# Tuning a minibinder against an Oricola peptidase

The starting design is a 63-residue minibinder that lays its first helix across the helices and strands of its target, a peptidase from Oricola. The target sequence may represent just one domain of the enzyme.

Target: MHADSDRREREELNAARKRGDILALSEILDRLPGGIGDNVIEVEIDREHGRFLYEIYYLGADGRRREITVDARDASILERGDD

Starting design: PYPNYGSPELREYARGFYILIFQDPKEWTEEERKKFEEIMEKIKEKYPEHYKVAARKYEEALQ

From that helix, the binder's Tyr18, Ile19 and Phe22 cover a largely hydrophobic patch around the target's Leu25 and Val43. Nearby, binder Arg11 and Arg15 make polar contacts, while the loops and third helix add further links. Nothing here is measured: the structures and the effects on binding are a prediction model's guesses, presumably sensible ones. Each candidate is built from, and compared with, the best design so far, called the reference.

## I19L

What happens when isoleucine in the first helix becomes its isomer, leucine? I19L ranks far lower. Ile19 rests against the target's Leu25, Ser26 and Leu29, whereas Leu19 holds no lasting contact and the binder sits differently. Shape, beyond hydrophobicity, seems to matter here.

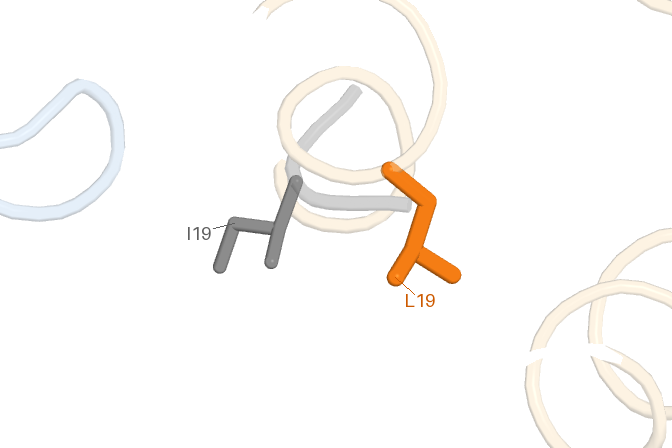
I19L, with the old binder overlaid on the new pose; in these close-ups the old side chain is gray, the new one orange and any target residues blue. In every panel, a dashed line is a polar contact in that particular model; the discussion ignores those that don't recur across predictions.

## E27K

What does reversing a charge in a binder loop do? E27K is predicted to diminish binding greatly. Glu27 forms a salt bridge with the target's Lys18, and with lysine there the binder cannot be placed reliably. Trading attraction for repulsion is a plausible cause.

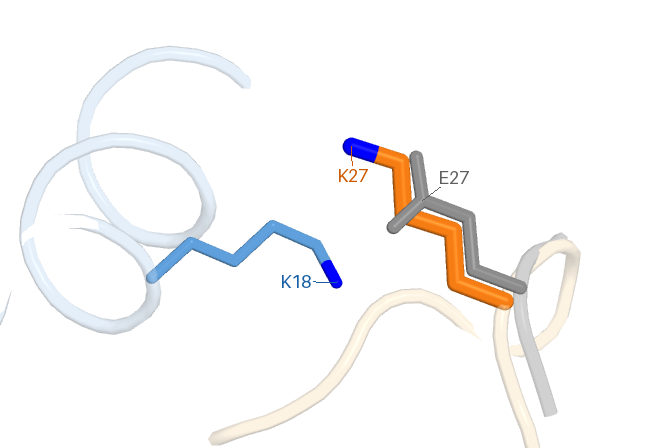
E27K overlaid on the earlier pose, with target Lys18.

## R11K

How does lysine compare with arginine in the first helix? Predicted binding is much weaker with R11K. Arg11 hydrogen-bonds to the target's Asn39 and leans on Leu59; Lys11 meets Asp38 instead, and binder Tyr5 leaves target Ile41 and Arg65. Positive charge alone apparently cannot replace arginine's broad guanidinium group.

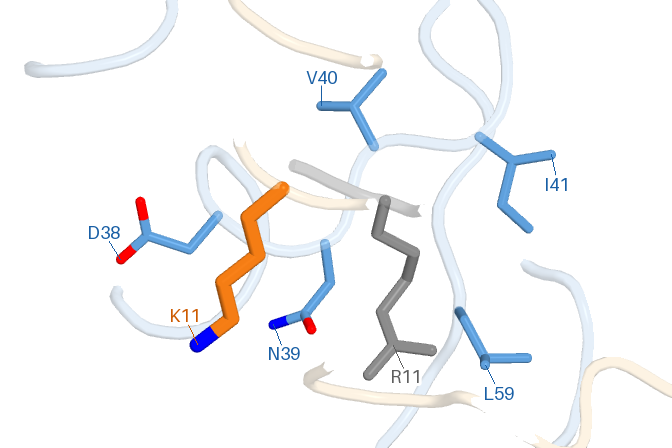
R11K with target Asp38, Asn39, Val40, Ile41 and Leu59.

## Q23F

What follows from an aromatic ring at the end of that helix? Q23F is predicted to be strongly deleterious. Gln23 only grazes the target's Asn14 and Arg17, yet with phenylalanine no trustworthy arrangement emerges. A bulky nonpolar ring may suit these polar surroundings poorly.

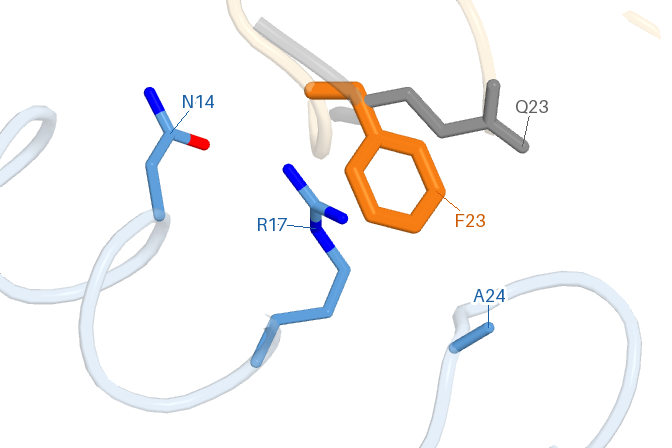
Q23F overlaid on the earlier pose, with target Asn14, Arg17 and Ala24.

## Y2F

Does the hydroxyl of Tyr2, in the binder's opening loop, matter? Y2F is predicted to be neutral and is not kept. The ring moves from the target's Glu42 to Leu59, while binder Tyr5 lets go of target Leu59 and Arg65. The gains and losses may roughly cancel.

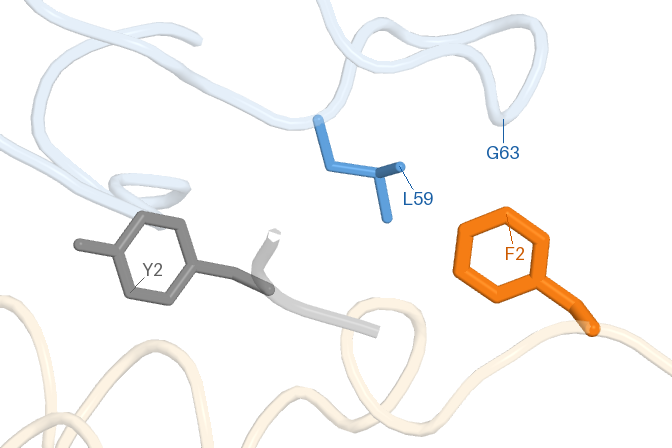
Y2F with target Leu59 and Gly63, the old binder overlaid on the new pose.

## Y18W

What does a larger ring do in the middle of the first helix? Y18W is predicted to boost binding and becomes the reference. Like tyrosine, Trp18 lies against the target's Glu42 and Val43, but it adds a hydrogen bond to the backbone of Ile41. The indole NH presumably reaches a free carbonyl on that strand. Elsewhere, binder Gln23 gains a hydrogen bond to target Arg17, while binder Tyr5 and Ala61 lose some packing.

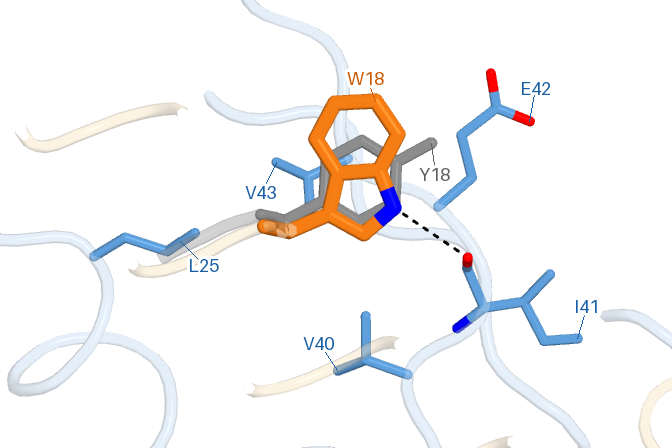
Y18W with target Leu25, Val40, Ile41, Glu42 and Val43.

## Y5F

With Trp18 in place, what if Tyr5 in the opening loop sheds its hydroxyl? Y5F ranks lower. Both rings touch the target's Ile41, so the local contact does not explain the result. The cost may be indirect: binder Arg11 and Gln23 lose their hydrogen bonds to target Asn39 and Arg17, although new polar links form with target Arg10 and Lys18.

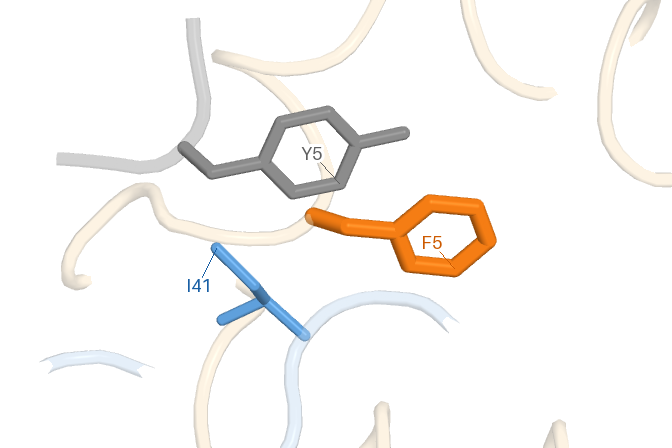
Y5F with target Ile41, the old binder overlaid on the new pose.

## F22Y

And what if a ring in the first helix gains a hydroxyl? F22Y makes predicted binding far weaker. Phe22 nestles among the target's Leu25, Val43, Ile45 and Tyr54. Tyr22 keeps these neighbours, adds Leu13 and even hydrogen-bonds to the backbone of Val43 and Ile45. However, its own backbone bond to target Arg17 disappears, binder Gln23 switches to target Ser26, and binder Lys57 loses its salt bridge to target Glu42. Accommodating a polar group in this pocket may cost more than the new bonds return.

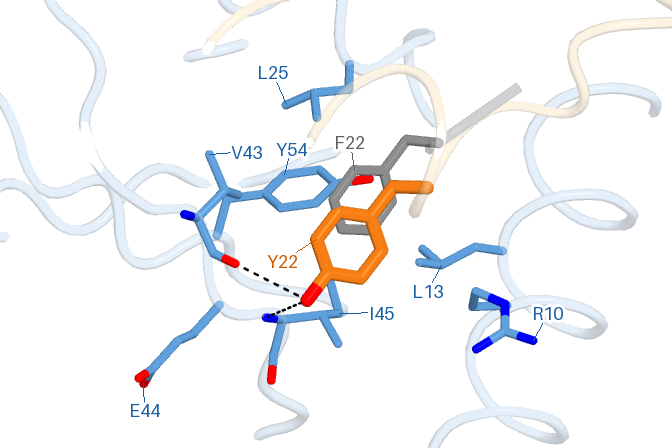
F22Y with target residues including Leu13, Leu25, Val43, Ile45 and Tyr54.

## E60Y

How does the third helix respond to tyrosine in place of glutamate? E60Y ranks about level with the reference, which stays. Glu60 hydrogen-bonds through its backbone to the target's Arg10, while Tyr60 finds no stable partner. That bond appears dispensable.

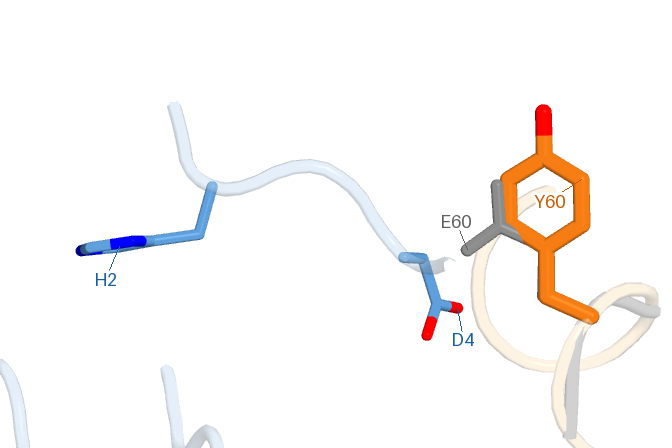
E60Y with target His2 and Asp4.

## R15L

What comes of swapping a charge for a hydrophobic group in the first helix? R15L is predicted to diminish binding sharply. Arg15 lies along the target's Leu29 and forms a salt bridge with Asp30. Leucine merely brushes Leu29, the binder shifts, and its Gln23 loses the bond to target Arg17. Arginine probably suits this site by pairing a long nonpolar stem with a charged tip.

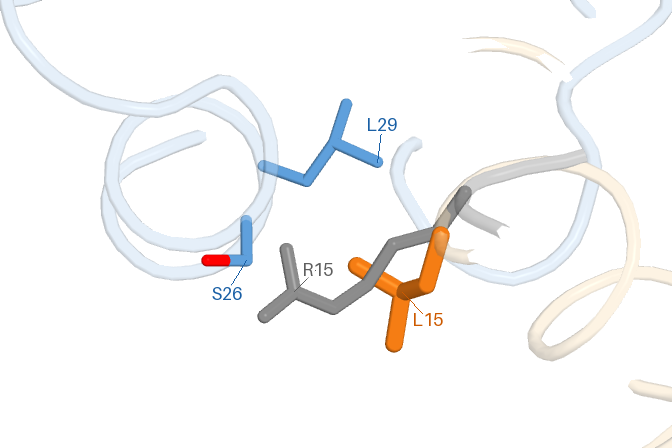
R15L with target Ser26 and Leu29, the old binder overlaid on the new pose.

## E60D

Does shortening the acid at binder position 60 make a difference? Predicted binding is essentially unchanged with E60D, and glutamate stays. Asp60 makes the same bond to the target's Arg10, as is reasonable for a contact made through the backbone.

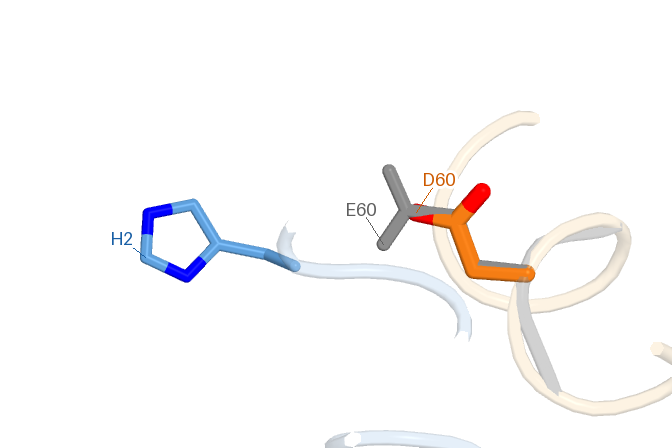
E60D with target His2.

## E60P

What about proline at the same position? E60P ranks much lower. The backbone bond to the target's Arg10 gives way to a faint touch on Ala3; binder Gln23 loses its bond to target Arg17, while binder Asp24 pairs with target Lys18. Since tyrosine also drops the Arg10 bond, without penalty, the likelier cause is proline distorting the helix.

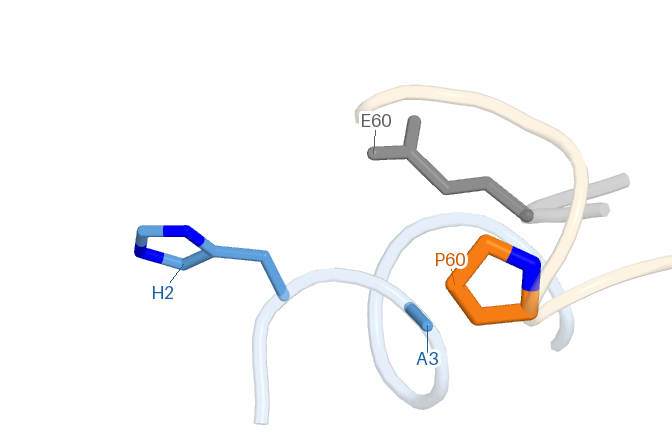
E60P with target His2 and Ala3.

## Q63E

What does an acidic side chain do at the binder's C-terminus? Q63E is predicted to be neutral and is not carried forward. Glu63 retains the backbone hydrogen bond to the target's Arg7 and adds a salt bridge to it. At a chain end, mobility and competing water may leave such a pair worth little.

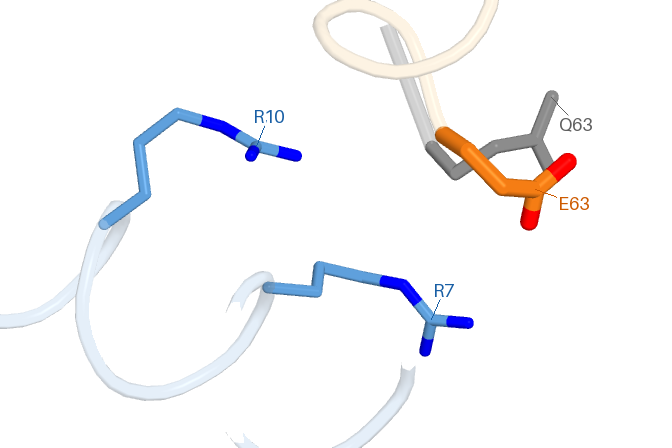
Q63E with target Arg7 and Arg10.

## A61S

How does a small polar residue fare late in the third helix? A61S ranks about the same, so alanine remains. Either residue only skims the target's Arg10, and the hydroxyl gains no evident partner.

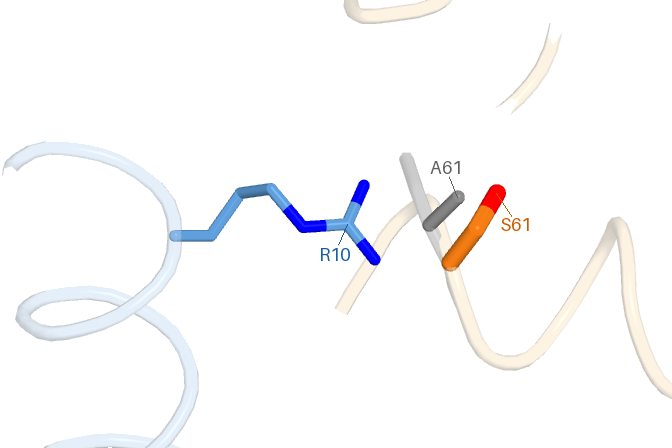
A61S with target Arg10.

## Y5R

What if binder position 5 exchanges its ring for a positive charge? Y5R is predicted to be highly deleterious. Arg5 contacts the target's Leu59 in place of Ile41, and the binder slides, breaking the links from its Gln23 and Lys57 to target Arg17 and Glu42. Together with Y5F, this suggests that both ring and hydroxyl contribute.

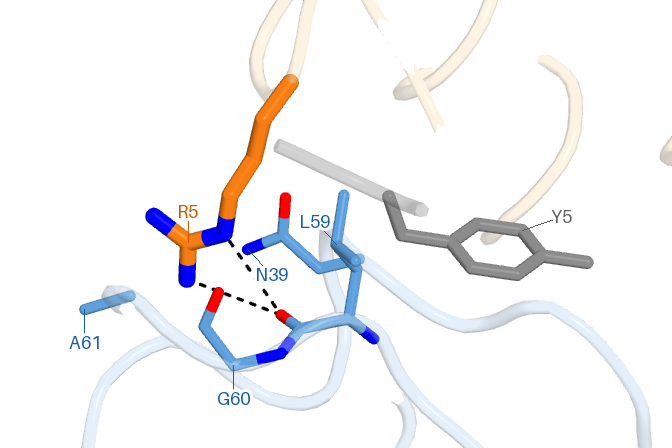
Y5R with target Asn39, Leu59, Gly60 and Ala61, the old binder overlaid on the new pose.

## P3L

What happens when leucine replaces a proline in the opening loop? Predicted binding is stronger with P3L, which becomes the reference. Neither Pro3 nor Leu3 consistently touches the target, but neighbouring Tyr2 now rests against the target's Asp83 and hydrogen-bonds to it. Removing proline's constraint may let the loop settle differently.

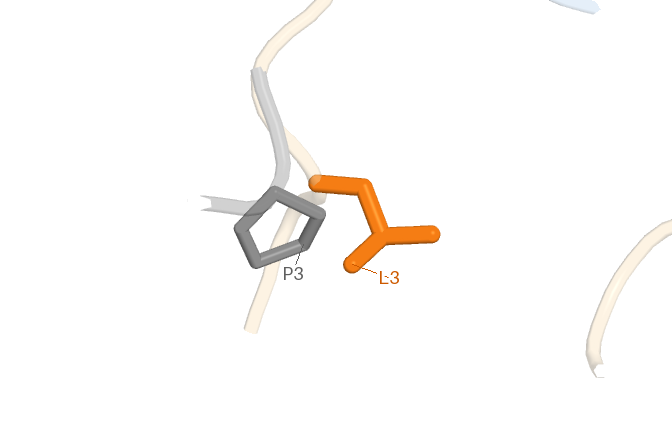
P3L, with no target residue near enough to be drawn.

## The resulting design

The best design overall carries two changes, Y18W and P3L. It ranks far higher than the start, and its interface is predicted with confidence.

Final design: PYLNYGSPELREYARGFWILIFQDPKEWTEEERKKFEEIMEKIKEKYPEHYKVAARKYEEALQ

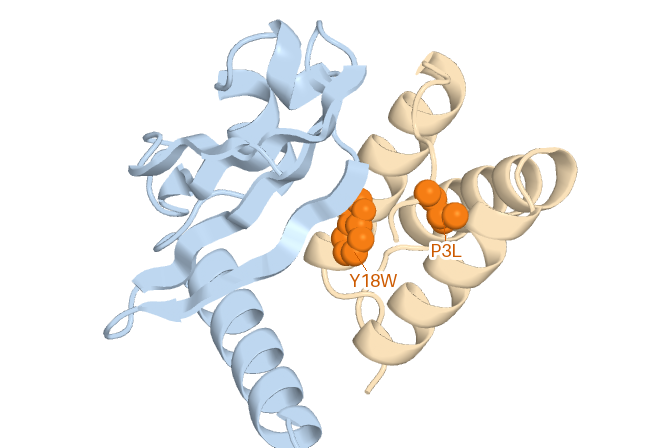
The whole final complex, with the target pale blue, the binder pale orange and the side chains changed by P3L and Y18W as orange spheres.

## What this target wants from a binder

The predictions favor a helix with a precisely shaped hydrophobic face. That means tryptophan at binder position 18 to bond with the target's strand at Ile41, isoleucine at 19 against target Leu25 and Leu29, and phenylalanine at 22 in the pocket lined by target Val43, Ile45 and Tyr54.

Around that core, they favor arginines at binder positions 11 and 15 for the target's Asn39 and Asp30, glutamine at 23 for its Arg17, and glutamate at 27 for its Lys18. In the binder's opening loop, tyrosine is preferred at 5 and leucine at 3, the latter apparently acting indirectly.

Binder positions 60, 61 and 63 tolerate some variation but show no predicted gain. The changes to avoid are proline at 60, a reversed charge at 27, a hydroxyl on the ring at 22, a nonpolar ring at 23 and loss of the arginine at 15. Even swaps as mild as I19L and R11K carry large predicted penalties.